Side-chain changes in an antibody Fv against a Dabb family protein

The target was a Dabb family protein from Oceanispirochaeta, its residues written without a prefix: MIKHVVMWTLKDKTKAEELKKAIDSMKGKISSLTDIECGINYNENADCDLVLISMHKTRQDLDAYQVDPIHKEVGVLIGGSVSSRHAVDFEY

The starting Fv, with heavy (H:) and light (L:) chains each numbered sequentially, was: VH: QVQLQESGPGLVKPSQTLSLSCTVSGGSDSISSYPWSWIRQYPGKGLEWIGYIYGSTNTNYNPSLKSRITISQHTSENQFSLKLNSVTVADTAVYYCARLEFPKGSPFGYYIWGQGTMVTVSS VL: QSVLTQPPSASGSPGQSVTISCTGTSSNIYFFYFVSWYQHHPGKAPKLIISEVSKRPSGVPDRFSGSKSGNTASLTVSGLQAEDEAEYYCSSYDWSFHEVFGGGTKLTVL

Co-folded model of the target and the binder:
Amino acid sequence: MIKHVVMWTLKDKTKAEELKKAIDSMKGKISSLTDIECGINYNENADCDLVLISMHKTRQDLDAYQVDPIHKEVGVLIGGSVSSRHAVDFEY
Amino acid sequence: QVQLQESGPGLVKPSQTLSLSCTVSGGSDSISSYPWSWIRQYPGKGLEWIGYIYGSTNTNYNPSLKSRITISQHTSENQFSLKLNSVTVADTAVYYCARLEFPKGSPFGYYIWGQGTMVTVSS
Amino acid sequence: QSVLTQPPSASGSPGQSVTISCTGTSSNIYFFYFVSWYQHHPGKAPKLIISEVSKRPSGVPDRFSGSKSGNTASLTVSGLQAEDEAEYYCSSYDWSFHEVFGGGTKLTVL
């Protein structure tokens, strides 16, 4: 099992709910995506605004998720909305 | 059948603002359903992506040009526009508007292109 | 914005094969998934020849192929024809979906 964790800062923090809705909308729609959740930071002292946590059965499934048409569409929206990105992928 | 047509001045003086429009015709989809891009080609410098707009307010700009660019969508007129401030001779290029097709299942990197418009920056 | 490095020129005789390289950096995280190749003839819009490393769009001859190893993508043109003489650009995305192009390779058919 693989977890893919991405944290972003947003250009406009008021967009966080819109972005979370777009990310959550991928759940159940991509065969290589076992599960996904998106969190909005509540802590004013934290250094990121938004987190994506996705789960995949294999490293190959994570690769397939990255090129899935639904992920590409959401990716264009996310790319225009963020000012920094940090990510980690790990087995569990 | 979607067609894109660039319009704007062919000659702009240094330090002025370059303003281009792209008119979309022949399609049935909402203009907000696609990312709309500006890409330019300067002979000898190759291709350069300027930026896109997706929906009415989601813009993404080339970092090297970001401080000078505004891309706007004019949905009621089926248009989107590029403004590039403080131009120099280095901004002389063919400017293309384009619709990025991959959100509708097309291969990544597939565009429907406008005809291109030559813009010369000269005194 | 990250730079994709291409050789400035390549050449081959009719019927031969030519390979054009495109080298990315680690900051191009989508380079591993999204490498495109464009053919550009002067006076025309660029034409997508290869998408997603190795996929050929409909209407592109099968003598065009793409591959990748590590941080280097390759476009191979086999069975060279005079019409293949053009500029070839690789492209990809950075982590914010900023599109980046290589500097281009002028392919000459001898």

All structures and effects described here were predicted, and none rests on a binding measurement.

Step 1. L:S96T, in CDR-L3, left predicted affinity essentially unchanged. Serine had only grazed G79, G80 and V82, and threonine stayed similarly loose against G79 and V82. The starting design remained the parent sequence.

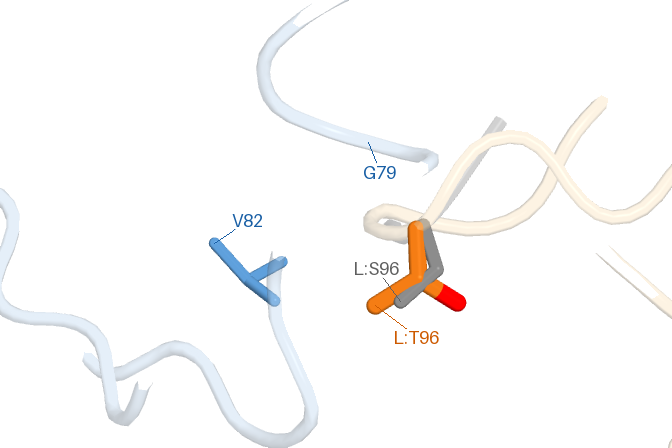
L:S96T near target G79 and V82, with the old side chain gray, the new one orange and target residues blue. These views use one predicted model apiece and draw its polar contacts as dashes; the text follows the consensus of the predictions, so the two can differ.

Step 2. H:Y54D, in CDR-H2, was predicted to be severely damaging and was discarded. Tyrosine had hydrogen-bonded to E73 and rested against V76 and L77; with aspartate, the complex could not be modelled reliably. A short, negative side chain probably suited neither the hydrophobic patch nor the neighbouring glutamate.

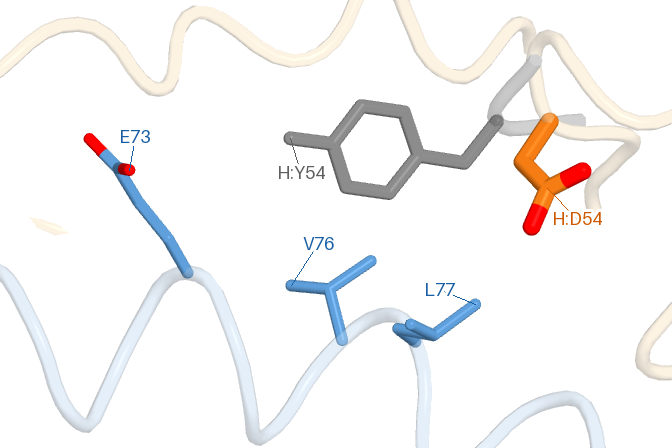
H:Y54D with target E73, V76 and L77.

Step 3. Together, H:P35Y, H:Y52M, H:N58F and L:I29Q decreased predicted affinity. H:Y35 gained a hydrogen bond to the E73 backbone, H:F58 lay against K15, E18, L19 and L77, and L:Q29 brushed R85. However, the hydrogen bonds from H:Y52 to the V76 backbone and from H:N58 to the L77 backbone and S81 disappeared, and H:Y54 lost its hold on E73 and V76. These losses may have outweighed the gains, though no single change could be blamed. None was kept.

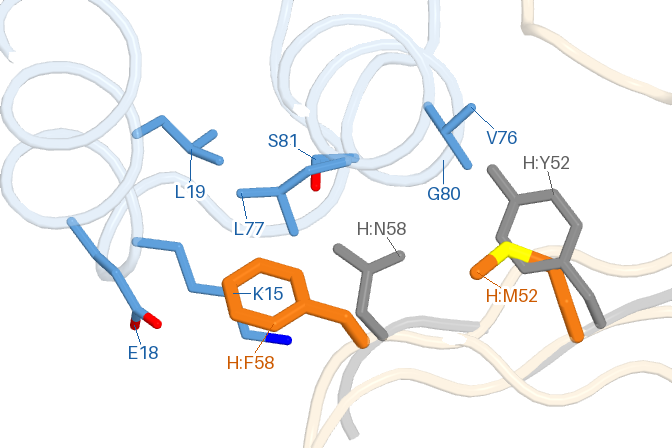
H:N58F and H:Y52M with target K15, E18, L19, V76, L77, G80 and S81.

Step 4. H:P35A, in CDR-H1, was predicted to be tolerated. Alanine only just reached V76, which proline had pressed against, and L:F34 lost contact with K72. Neither contact seemed critical, but without a gain the parent sequence stood.

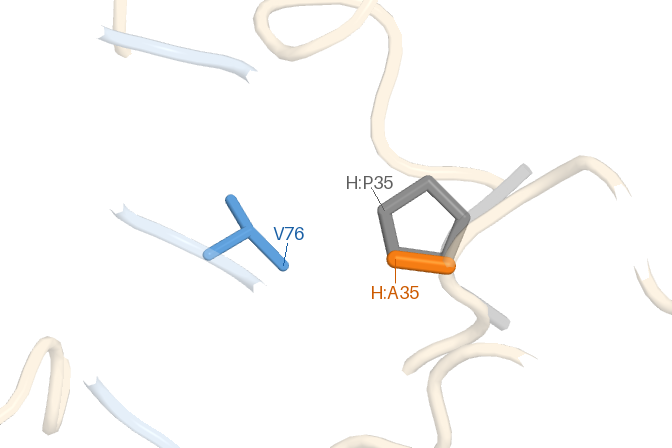
H:P35A beside target V76.

Step 5. Predicted affinity held steady with L:F97A, in CDR-L3. The ring had covered G75 and V76, whereas alanine sat against G79, and H:N58 came away from G80. The ring thus appeared dispensable here, although the parent sequence retained it.

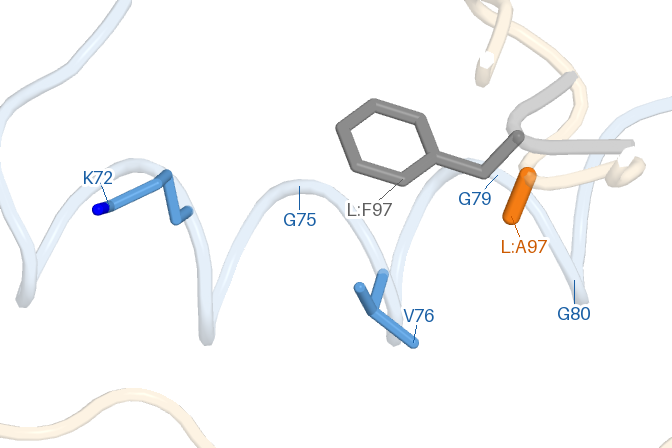
L:F97A with target K72, G75, V76, G79 and G80.

Step 6. L:F97P sharply decreased predicted affinity and was dropped. No dependable binding arrangement emerged. Since alanine had been tolerated, losing the ring's contacts with G75 and V76 was an unlikely explanation. More plausibly, proline, which restricts the backbone and lacks an amide hydrogen, distorted the loop.

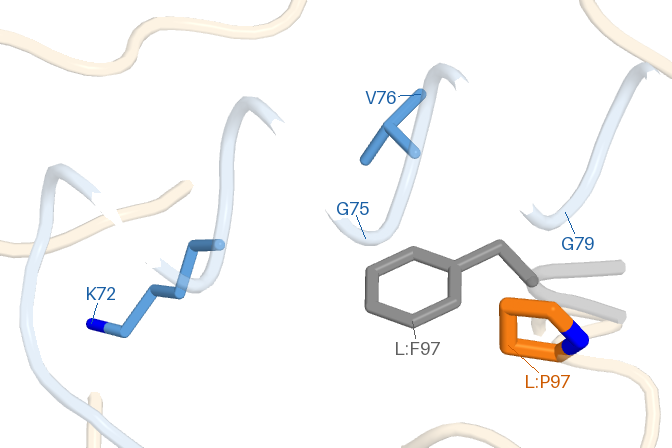
L:F97P with target K72, G75, V76 and G79.

Step 7. H:P103N, in CDR-H3, was predicted to be neutral and was not adopted. Neither proline nor asparagine made lasting contact with the target.

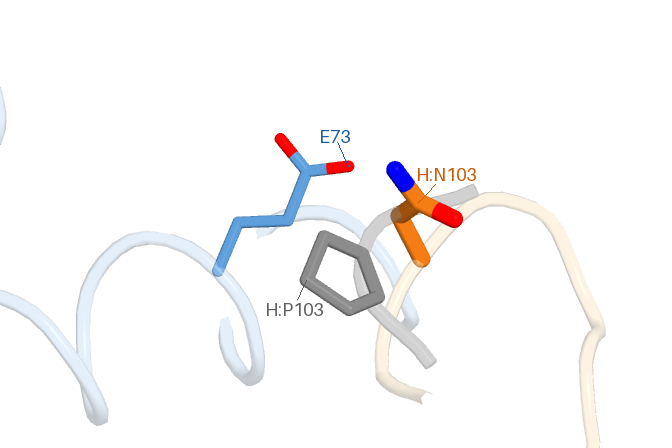
H:P103N near target E73.

Step 8. L:F34I, in CDR-L1, made little difference to predicted affinity. Phenylalanine had touched V67 and K72, while isoleucine kept only K72, suggesting that an aromatic ring was not needed there. The parent sequence stayed the same.

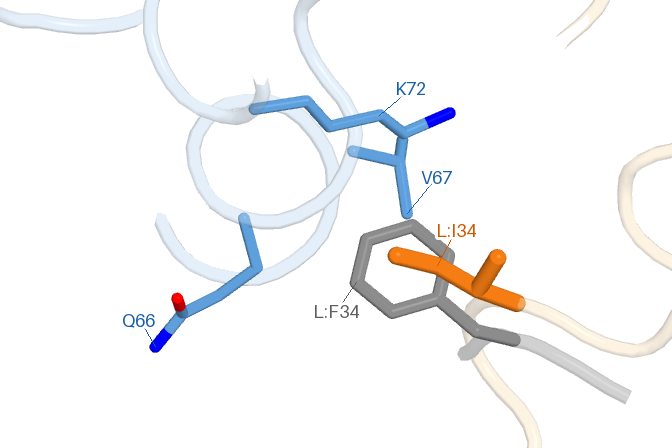
L:F34I with target Q66, V67 and K72.

Step 9. Predicted affinity increased with L:S96F. Where serine had skimmed the G79–V82 stretch, phenylalanine settled against V82 and the strand residues S84 and R85. The large ring probably buried surface that serine and threonine were too small to cover. This variant became the parent sequence.

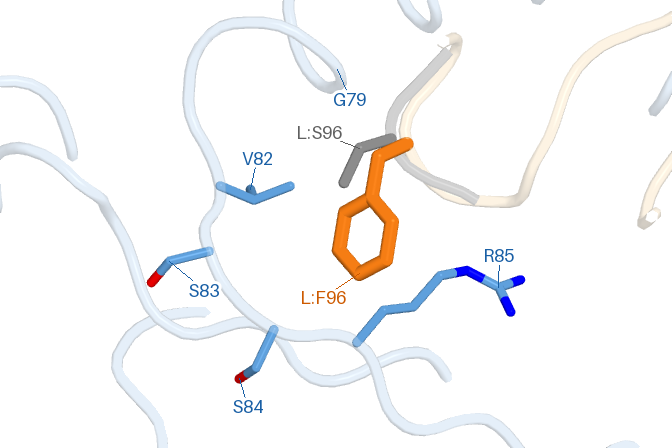
L:S96F with target G79, V82, S83, S84 and R85.

Step 10. H:N60V, in CDR-H2, was predicted to be damaging and was left behind. Valine touched G80 just as asparagine had, but H:P35 lost V76, and H:Y54 lost both L77 and its hydrogen bond to E73. The branched side chain may have shifted the loop; the local contact alone did not explain the result.

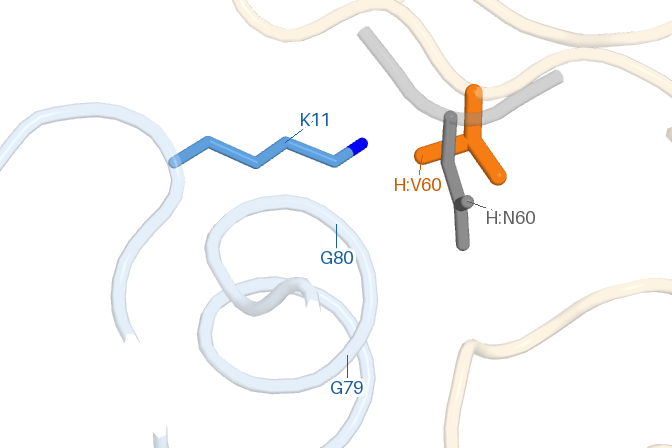
H:N60V with target K11, G79 and G80.

Step 11. The combination of H:P103L, H:S106D, L:F34D and L:Y93L was predicted to be advantageous. L:D34 exchanged the ring's contacts with Q66, V67 and K72 for a salt bridge to K72, and H:L103 came lightly against P69. H:D106 and L:L93, like their predecessors, had no steady target partner, while L:Y33 lost V67 and its hydrogen bond to D63. Pairing a carboxylate with the lysine was a plausible source of the gain, but was never tested alone. All four changes entered the parent sequence.

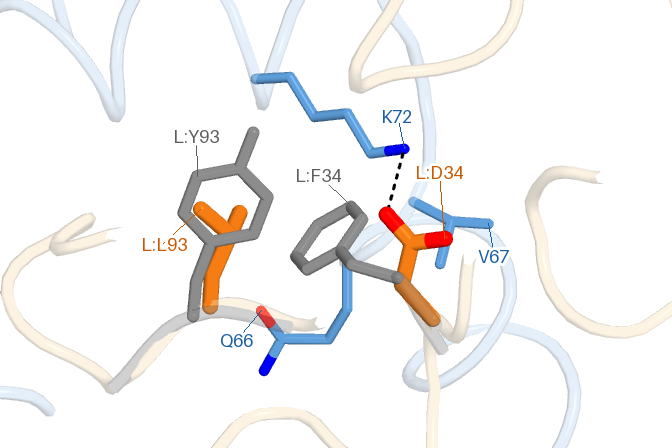
L:F34D and L:Y93L with target Q66, V67 and K72.

Step 12. L:F31Y, in CDR-L1, was predicted to be tolerated but was not carried forward. Neither ring engaged the target. Elsewhere, L:D34 reached V67, L:Y33 left Q66 and H:Y54 lost its hydrogen bond to E73, with no evident net effect.

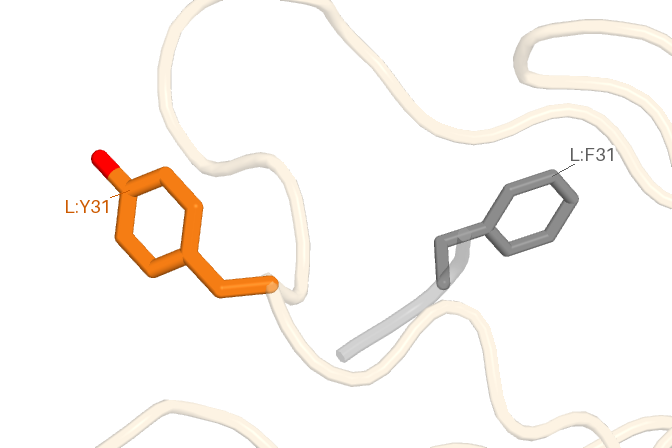
L:F31Y, with the old binder overlaid on the new pose and no target residue close enough to draw.

Step 13. With H:L103M, H:D106R, L:Y30L and L:F96E, predicted affinity decreased steeply. Glutamate replaced the ring's close fit against V82, S84 and R85 with glancing contacts, and formed no salt bridge to R85. L:L30 gave up light contacts with Q66 and H71, H:Y54 lost L77, and H:R106 found no partner. H:M103 reached E73, and L:Y33 regained D63 and V67, but these gains did not compensate. Given step 9, removing L:F96 probably contributed, though its share was unresolved. The set was rejected.

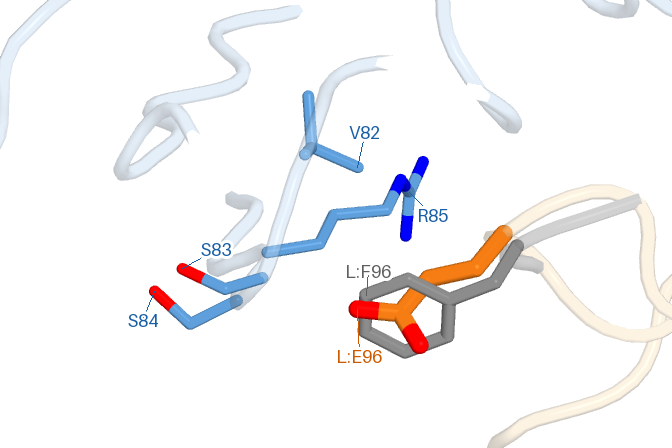
L:F96E with target V82, S83, S84 and R85.

Step 14. H:N60R, H:F108Y, L:F96T and L:F97I were jointly predicted to be very damaging, and the parent sequence was kept. The modelled complex was too uncertain to assign new contacts. In the parent sequence, H:N60 had hydrogen-bonded to the G79 backbone, L:F96 had covered V82, S84 and R85, and L:F97 had met K72, G75 and V76, while H:F108 had no stable contact. Altering three contacting side chains at once may have been too disruptive.

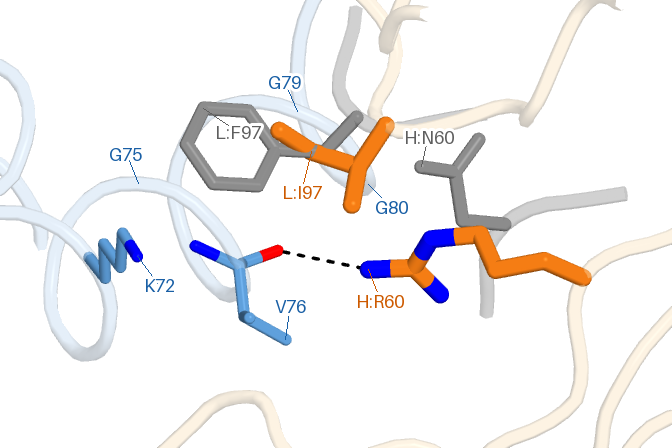
L:F97I and H:N60R with target K72, G75, V76, G79 and G80.

Step 15. H:F102Y, in CDR-H3, increased predicted affinity and gave a new parent sequence. Tyrosine preserved the contacts with K72 and V76 and added E73, including a hydrogen bond from its own backbone. The H:L103 backbone also bonded to E73, H:Y110 bonded to K72, and L:D34 reached V67. Meanwhile, the hydrogen bonds from H:Y54 to E73 and H:N60 to G79 were lost. The benefit seemed to come from better seating of CDR-H3 against the helix, rather than from a direct bond by the new hydroxyl.

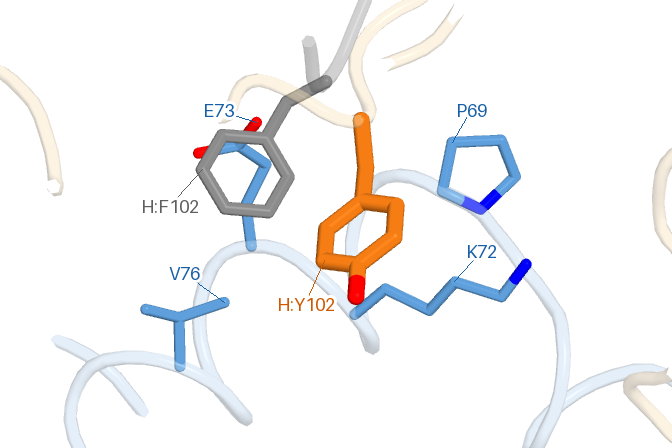
H:F102Y with target P69, K72, E73 and V76.

Step 16. H:Y54M decreased predicted affinity and was not retained. Methionine kept V76 but missed L77. H:Y102 also lost K72, and H:L103 lost P69 and I70, although H:F108 gained K72. Because H:Y54 no longer hydrogen-bonded to E73 in this parent sequence, its value probably lay in the broad ring, which neither methionine nor aspartate could supply.

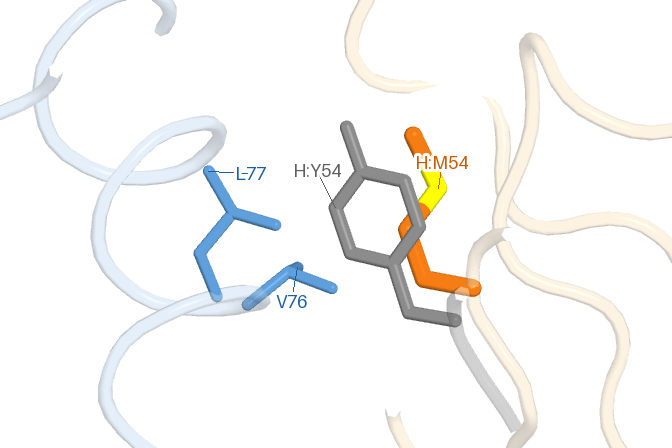
H:Y54M with target V76 and L77.

The best design overall came from step 15 and carried H:F102Y, H:P103L, H:S106D, L:F34D, L:Y93L and L:S96F. Its interface was modelled with confidence, and its predicted affinity was far above that of the starting design. Its sequence was: VH: QVQLQESGPGLVKPSQTLSLSCTVSGGSDSISSYPWSWIRQYPGKGLEWIGYIYGSTNTNYNPSLKSRITISQHTSENQFSLKLNSVTVADTAVYYCARLEYLKGDPFGYYIWGQGTMVTVSS VL: QSVLTQPPSASGSPGQSVTISCTGTSSNIYFFYDVSWYQHHPGKAPKLIISEVSKRPSGVPDRFSGSKSGNTASLTVSGLQAEDEAEYYCSSLDWFFHEVFGGGTKLTVL

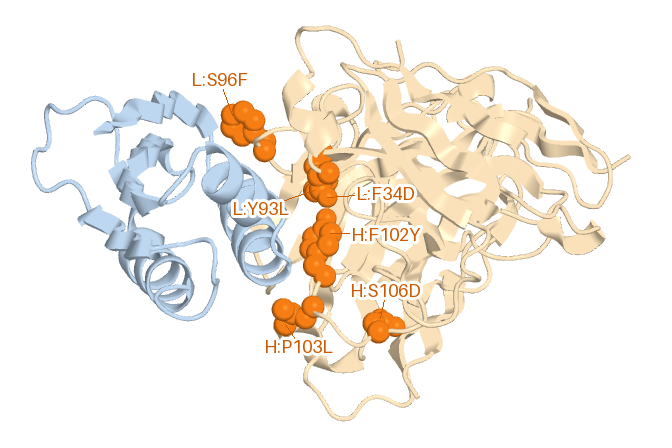
The whole final complex, with the target pale blue, the binder pale orange and side chains that differ from the start as orange spheres.

Against this target, the predictions favored aromatic cover of two surfaces: H:Y54 and H:Y102 on the helical face around V76, and L:F96 over V82, S84 and R85. They favored designs with polar partners for the charged helix residues, namely L:D34 and H:Y110 for K72 and the CDR-H3 backbone for E73. Hydrogen bonds from H:Y52 and H:N58 to the V76 and L77 backbone, and hydrophobic H:L103 against P69 and I70, completed the preferred interface, though their separate contributions were untested. H:N60 fared better than valine beside G80, while smaller side chains were tolerated at H:P35 and L:F97. The predictions argued against aspartate or methionine in place of H:Y54, proline in place of L:F97, and combinations that sacrificed the L:F96 ring or the CDR-H2 hydrogen bonds to V76 and L77.